# Editing a nanobody against a cyclic nucleotide-binding domain-containing protein

The target is a cyclic nucleotide-binding domain-containing protein from Pseudomonadota.

Target sequence: MATTVPLSACAQKPSVPPPGPGMSASTTYLHLLAKTPFFTALSRDQLQWVINHSREWSVAPGTEIAGSTRAAGSFWVLLDGGWQVEHKGRSVKAGHADPAKWYGGRDMQALGIGDTRLLATAKSYVMQIHQVDLDEMLRRGFAFGPHLDAGMKFYRSLRKQ

Starting nanobody, numbered sequentially rather than by an antibody scheme: EVQLVESGGGLVQPGGSLRLSCAASGFTDILYVESWVRQAPGKGLEWIGRIGPFNHIEYNPSLKSLVTISRDNSKNTLYLQMNSLRAEDTATYYCARSDLDNPDAFDIWGQGTTVTVSS

Predicted structure:
């Protein structure tokens, strides 16, 4: 059995099923993540920690990634492509540099803006981070603050409509 | 209802260090900015720095090398660490809250804690 050294023992997370149809597992590469606007302020070690504590998904156009009831436990970041946030029959498109380049999580749900949906507008690559891991990243001083601030201002503005 | 209570002030010798605390209670909204502001006797208010809801910190550039702002969210407590204190740092130190959309418009203030730097 010398031919079966698991590729994964030191470097891979356990596989999990995709969150829904239209989504497939995708590999996160550190050099690409470092160029993604949400993550450009992170060190190499911090980027590796993010990779080890997140899941990346390839998303077909038109796929619903998350809704208000499904987003409570997960935080989503647009790595590439495009998506839109729908609220009360209106939609706002965003790319990976816009305020709405992230979605979901406990703090967004606490805004009480009502039901929203997150849909891919093009083939996209998205990162899923569970709330406990996001909390740990913030505790460790990962410099997401300005991006989170901008997105929260945007999501709160939807409440005023 | 949000209340802010400063503590940790007192008399300190020049060159000394002091950590001020600001205990927050009663808040239900996470979209606030907390600031430290000071007022020396007979002077106007001087903004020291602020921390946003997601730990982004900004300092008054003239004070950045002298102070450190931190927060312990588990205790709802904001801190101001001051080092190498001088007589000109004698002031009443306040913490204040503002909304994330309007961070320069302070709507809740603490009562202040007095720091006296004297030999």
């Amino acid at each position: 059995m010398a031919t079966t050294v698991p590729l994964s023992a030191c470097a891979q997370k356990p596989s999990v099923p995709p969150p829904g149809p239209g989504m497939s597992a995708s590999t996160t590469y550190l050099h690409l993540l470092a160029k993604t606007p949400f993550f450009t302020a992170l060190s190499r070690d911090q980027l590796q920690w993010v990779i080890n504590h997140s899941r990346e998904w390839s998303v077909a156009p038109g796929t619903e990634i998350a809704g208000s009831t499904r987003a409570a436990g997960s935080f989503w970041v647009l790595l590439d492509g495009g998506w839109q946030v729908e609220h009360k029959g209106r939609s706002v498109k965003a790319g990976h540099a816009d305020p709405a380049k992230w979605y979901g999580g406990r703090d967004m749900q606490a805004l009480g803006i009502g039901d929203t949906r997150l849909l891919a507008t093009a083939k996209s690559y998205v990162m899923q981070i569970h709330q406990v891991d996001l909390d740990e990243m913030l505790r460790r001083g990962f410099a997401f603050g300005p991006h989170l601030d901008a997105g929260m201002k945007f999501y709160r503005s939807l409440r005023k409509q | 209802e949000v209340q802010l209570v400063e503590s940790g002030g007192g008399l300190v010798q020049p060159g000394g260090s002091l950590r001020l605390s600001c205990a927050a209670s009663g808040f239900t909204d996470i979209l606030y900015v907390e600031s430290w502001v000071r007022q020396a006797p007979g002077k106007g208010l001087e903004w020291i720095g602020r921390i946003g809801p997601f730990n982004h910190i900004e300092y008054n550039p003239s004070l950045k090398s002298l102070v450190t702002i931190s927060r312990d969210n588990s205790k709802n407590t904001l801190y101001l660490q001051m080092n190498s204190l001088r007589a000109e740092d004698t002031a009443t130190y306040y913490c204040a809250r503002s909304d994330l959309d309007n961070p320069d418009a302070f709507d809740i203030w603490g009562q202040g804690t007095t720091v006296t730097v004297s030999s």

Every structure and binding effect described here is computed, not measured.

## F54Y

The first edit is F54Y, in the nanobody's CDR2, and predicted binding worsens sharply. The original Phe54 rests against the target's Asp107, Leu148, Asp149 and Met152, whereas the tyrosine variant cannot be placed on the target with confidence. Tyrosine adds only a hydroxyl, which may be hard to accommodate as the loop sits in this design. The starting design is kept.

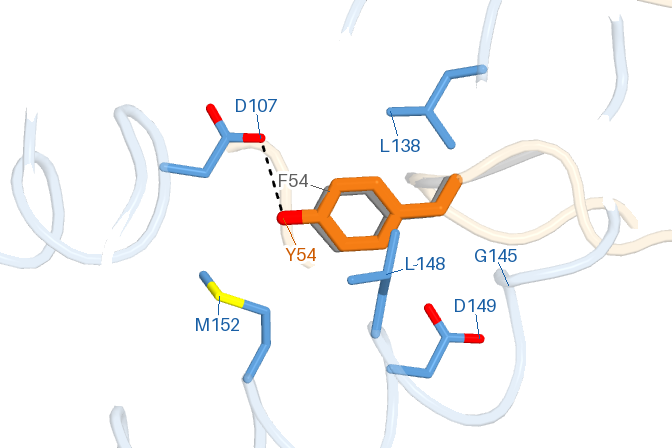
F54Y, with the old side chain in gray, the new one in orange, and target residues including Asp107, Leu148, Asp149 and Met152 in blue. Here and below, any dashes link polar atoms that lie close in one sampled model; the text counts only contacts that most of the models share.

## I30L and L100R

The verdict on I30L with L100R is greatly reduced predicted binding. Beforehand, Ile30 in CDR1 only grazes the target's Asp107 and Met152, while Leu100 in CDR3 lies against its Asp149 and Lys153. Afterwards, no reliable complex emerges. Arginine could be repelled by Lys153, but the effects of the two edits cannot be separated, and neither is kept.

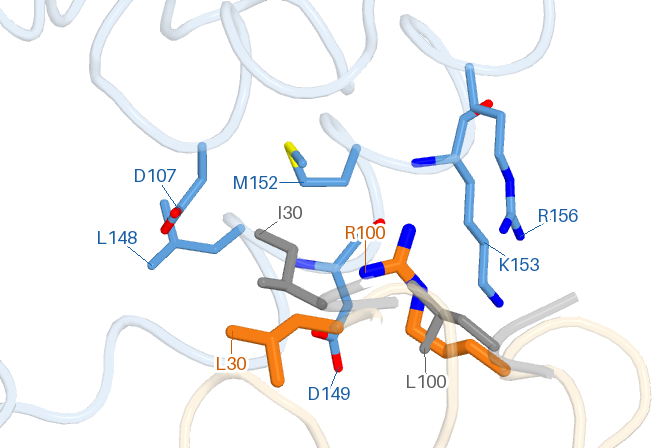
I30L and L100R, overlaid on the earlier design's pose, near target Asp107, Asp149, Met152 and Lys153.

## L100I

In silico, L100I should lower affinity for the target considerably. The binder's Leu100 touches the target's Asp149 and Lys153, but with isoleucine the binding mode becomes uncertain. Since both side chains are hydrophobic and equal in size, branching nearer the backbone may suit the starting design poorly. Leucine stays.

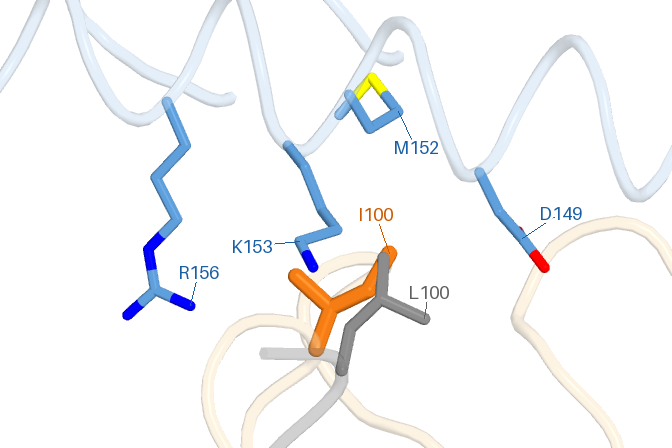
L100I beside target Asp149, Met152, Lys153 and Arg156.

## G52T

G52T seems to help predicted binding a great deal. Gly52 in CDR2 has no stable contact with the target, whereas Thr52 lies against the target's Asp149 and hydrogen-bonds to it. The binder's Phe54 also gains a backbone hydrogen bond to Asp149 and a contact with the target's Gly145.

A hydroxyl is a good partner for a carboxylate, and replacing flexible glycine with a branched residue may also steady the loop. This variant becomes the best design so far, and Thr52 is carried forward.

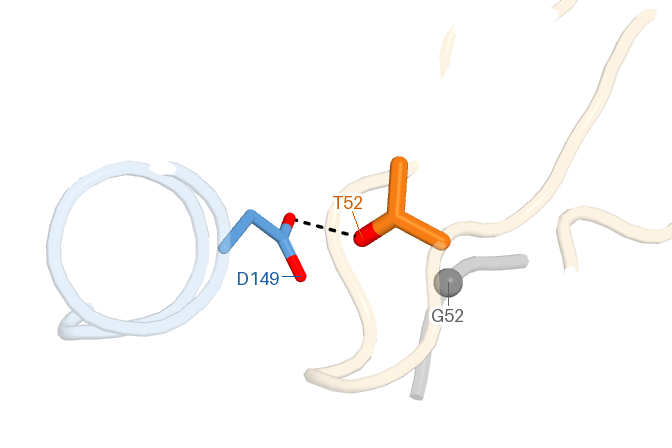
G52T beside target Asp149.

## L31M

Of the best design so far and its L31M variant, the better predicted binder is the former, by a wide margin. Leu31 in CDR1 contacts both Met152 and Arg156 of the target, while Met31 keeps only Met152. Branched leucine probably fills the space beside the arginine's aliphatic stem better than slender, flexible methionine does. Leu31 is retained.

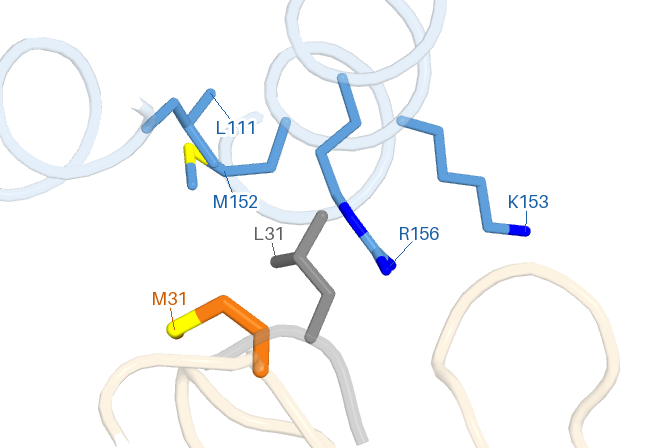
L31M with target Leu111, Met152, Lys153 and Arg156.

## L100K

For L100K, the computed consequence is much weaker binding. The binder's Leu100 sits against the target's Asp149 and Lys153, and the lysine variant finds no dependable position. Although lysine might in principle pair with Asp149, it would also bring a like charge near Lys153 and replace a wholly nonpolar side chain. The edit is dropped.

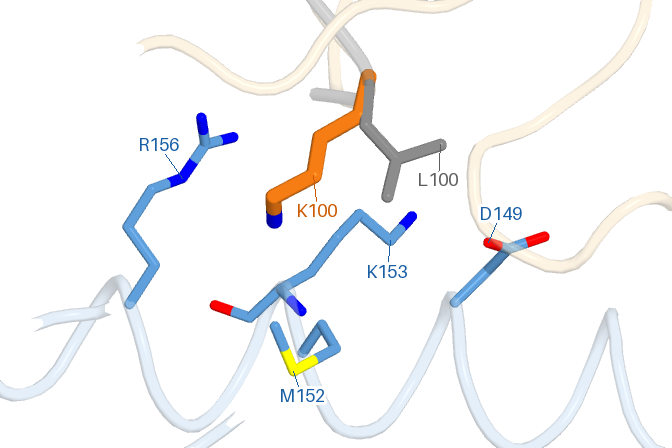
L100K, superimposed on the earlier design's pose, with target Asp149, Met152, Lys153 and Arg156.

## L31W and T52F

The predicted verdict on L31W with T52F is a large loss of binding. Leu31 ordinarily meets the target's Met152 and Arg156, and Thr52 hydrogen-bonds to its Asp149; the variant yields no trustworthy structure of the complex. Phenylalanine cannot make that side-chain bond, and either aromatic ring could crowd the target helix. Blame cannot be apportioned, and both edits are discarded.

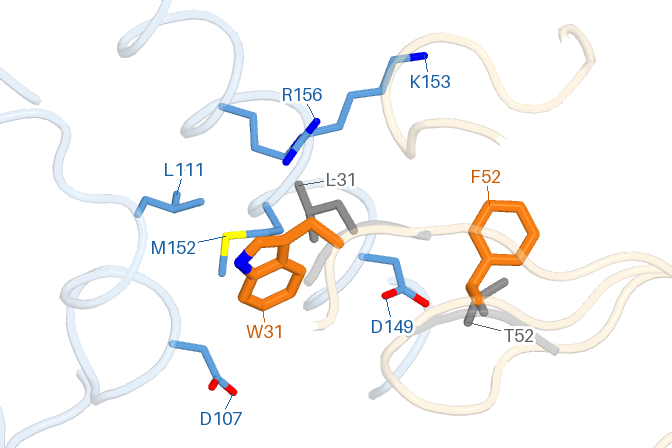
L31W and T52F among target residues including Asp149, Met152 and Arg156.

## I30L and D99E

By calculation, I30L with D99E should lower affinity substantially. In the best design so far, Ile30 rests on the target's Met152 and Asp99 forms a salt bridge with its Arg156. The variant's placement is uncertain, although both edits preserve chemical character. Altered branching or a longer acidic side chain may upset the fit, and neither edit is adopted.

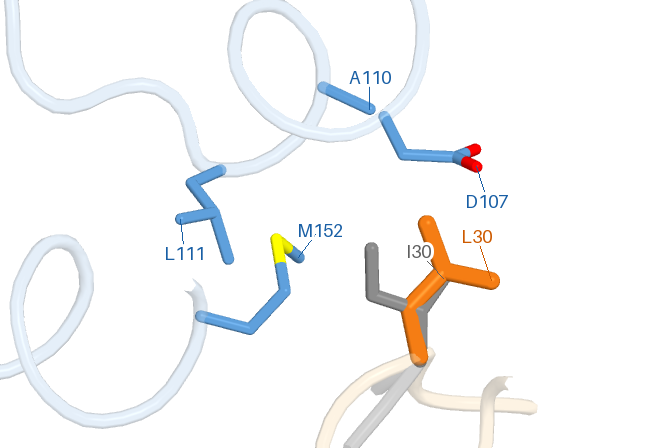
I30L near target Asp107, Ala110, Leu111 and Met152.

## H56L

H56L appears to hurt modelled binding badly. His56 in CDR2 lies against the target's Pro146, and with leucine no convincing complex forms. Flat aromatic rings often sit well against proline, so the loss of histidine's ring, its polarity or both may be responsible. Histidine remains.

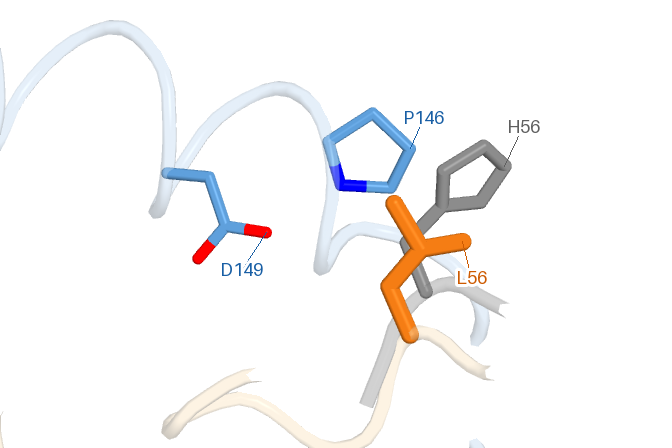
H56L beside target Pro146 and Asp149.

## T52N and F54L

Between the best design so far and the variant with T52N and F54L, the predictions strongly prefer the former. Its Thr52 side chain and Phe54 backbone both hydrogen-bond to the target's Asp149, and Phe54 also touches the target's Asp107, Gly145, Leu148 and Met152. The variant cannot be positioned reliably. Asparagine places its polar group differently and leucine offers less surface than a ring, so either could contribute.

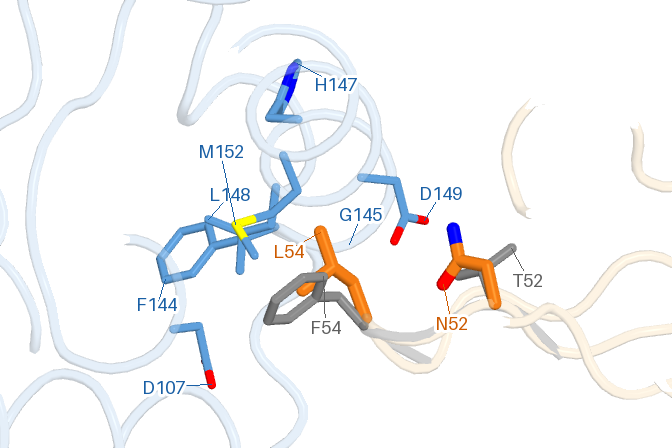
T52N and F54L, overlaid on the earlier design's pose, near target Asp107, Gly145, Leu148, Asp149 and Met152.

## F54V and D101Q

With F54V and D101Q together, predicted binding worsens greatly. The edits remove the binder's ring beside the target's Leu148 and Met152, along with the charge through which Asp101 pairs with the target's Arg156. No well-defined binding mode remains. Both losses are plausible causes, but this variant isolates neither, and it is set aside.

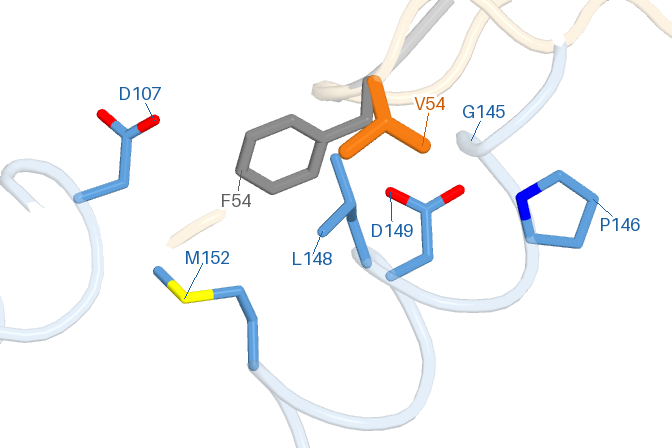
F54V, laid onto the earlier design's pose, with target residues including Gly145, Leu148, Asp149 and Met152.

## I30L and T52A

The verdict on I30L with T52A is much poorer computed binding. Ile30 normally contacts the target's Met152 and Thr52 its Asp149, but the variant's contacts cannot be assigned with confidence. Alanine lacks the hydrogen-bonding hydroxyl, which offers one explanation. However, I30L is also present in two earlier unfavorable pairs and may carry its own cost. Neither edit is kept.

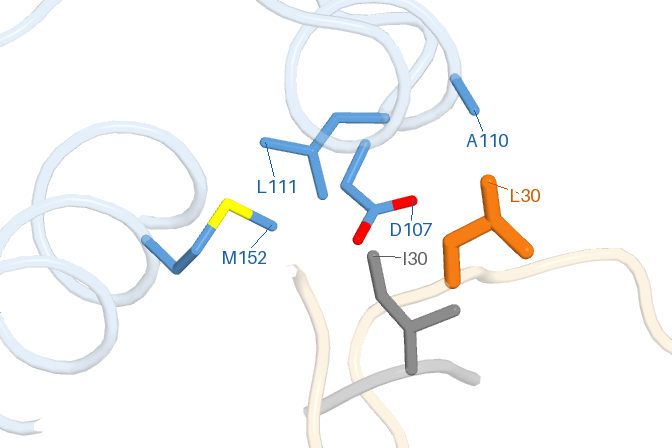
I30L with target Asp107, Ala110, Leu111 and Met152.

## F54I

In silico, F54I should weaken affinity severely. The binder's Phe54 spans a target patch that includes Gly145, Leu148 and Met152, whereas the isoleucine variant has no clear placement. Because this edit is made alone, it suggests that hydrophobicity is not enough and that the reach and flat face of a ring matter. Phenylalanine is retained.

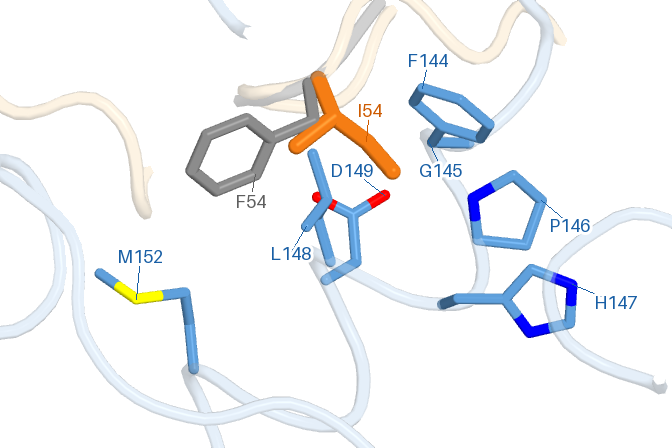
F54I, superimposed on the earlier design's pose, near target Gly145, Leu148, Asp149 and Met152.

## D29G

D29G seems to do considerable harm to predicted binding. In the best design so far, Asp29 in CDR1 forms a salt bridge with the target's Arg156. Gly29 makes no lasting contact, and the binder's Thr52 also loses its packing against the target's Asp149. Removing the charge and loosening the backbone may therefore shift the interface beyond CDR1. Asp29 stays.

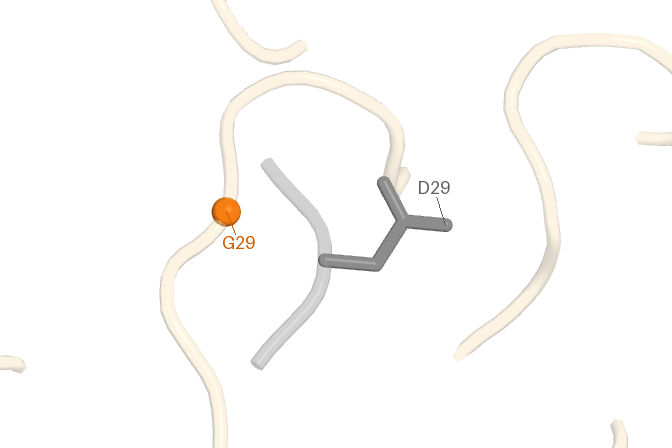
D29G, with the old binder laid onto the new pose and no target residue close enough to be drawn.

## L100D

Of the best design so far and the L100D variant, the former is expected to bind far better. Leu100 lies against the target's Asp149 and Lys153, while aspartate leaves the complex unresolved. An acid could be repelled by Asp149. Together with the lysine result, this suggests that the site favors nonpolar packing over a charge of either sign.

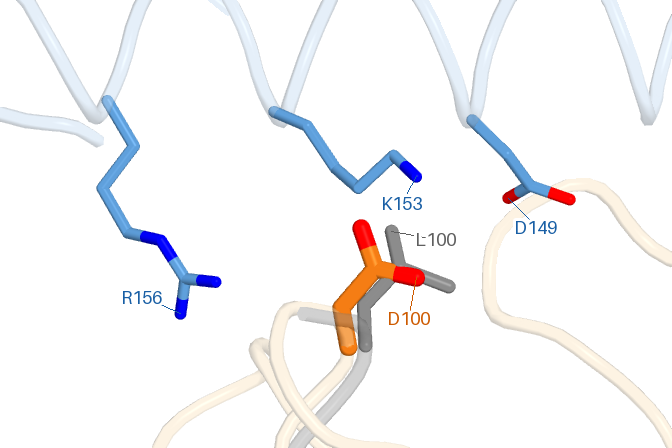
L100D, overlaid on the earlier design's pose, with target Asp149, Lys153 and Arg156.

## H56N

In the case of H56N, predicted binding worsens. The binder's Asn56 touches the target's Pro146 just as His56 does, so the contacts do not explain the decline. The penalty is milder than with leucine, perhaps because a planar, polar amide partly mimics histidine. The edit is not carried forward.

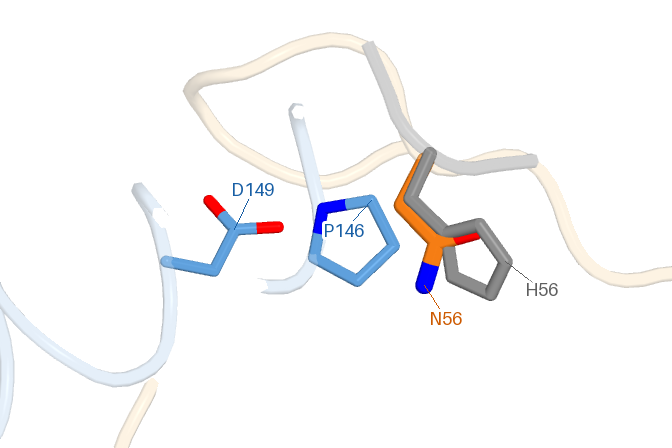
H56N beside target Pro146 and Asp149.

## F54Y and L100I

The verdict on F54Y with L100I is improved predicted binding, and both edits are kept. Tyr54 preserves the contacts with the target's Gly145, Leu148, Asp149 and Met152, as well as the backbone hydrogen bond to Asp149. It also hydrogen-bonds to the target's Asp107, which phenylalanine merely touches. Ile100 meets the target's Asp149 and Lys153, as leucine does.

The new hydrogen bond is an appealing explanation, but neither edit is tested alone alongside Thr52. Each is strongly unfavorable when made singly in the starting design. Thr52 may anchor the interface enough to accommodate them, or the two may depend on each other.

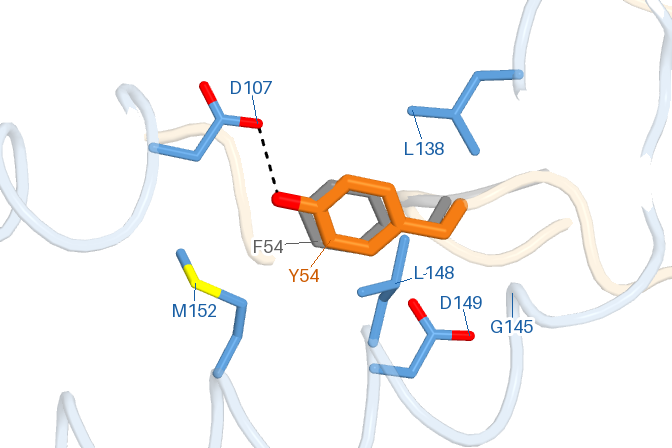
F54Y with target Asp107, Leu138, Gly145, Leu148, Asp149 and Met152.

## The resulting design: G52T, F54Y and L100I

The best design overall carries G52T, F54Y and L100I. It is predicted to bind far better than the starting nanobody, with a confidently modelled interface.

Final sequence: EVQLVESGGGLVQPGGSLRLSCAASGFTDILYVESWVRQAPGKGLEWIGRITPYNHIEYNPSLKSLVTISRDNSKNTLYLQMNSLRAEDTATYYCARSDIDNPDAFDIWGQGTTVTVSS

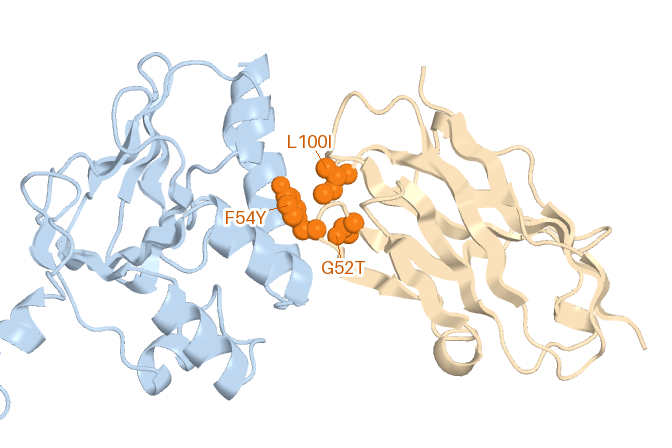
The whole final complex, with the target in pale blue, the binder in pale orange and the side chains that differ from the start as orange spheres.

## What this target wants from a binder

The predictions favor a binder that follows the target's helical stretch from Gly145 to Arg156. In CDR2, they favor threonine at position 52 to hydrogen-bond with the target's Asp149, and histidine at 56 against its Pro146. Position 54 calls for an aromatic ring over the target's Leu148 and Met152; in the company of Thr52 and Ile100, tyrosine there also bonds to the target's Asp107.

In CDR1 and CDR3, the favored design places branched nonpolar side chains on the helix: Ile30 and Leu31 at the target's Met152, and Ile100 at its Asp149 and Lys153. Aspartates at binder positions 29, 99 and 101 pair with the target's Arg156, although only Asp29 is tested on its own.

The predictions argue against a charge at binder position 100, an aliphatic residue at 54, methionine at 31, glycine at 29, and leucine or asparagine at 56. They also suggest that a conservative edit rejected in one design can merit another look once the interface has gained an anchor.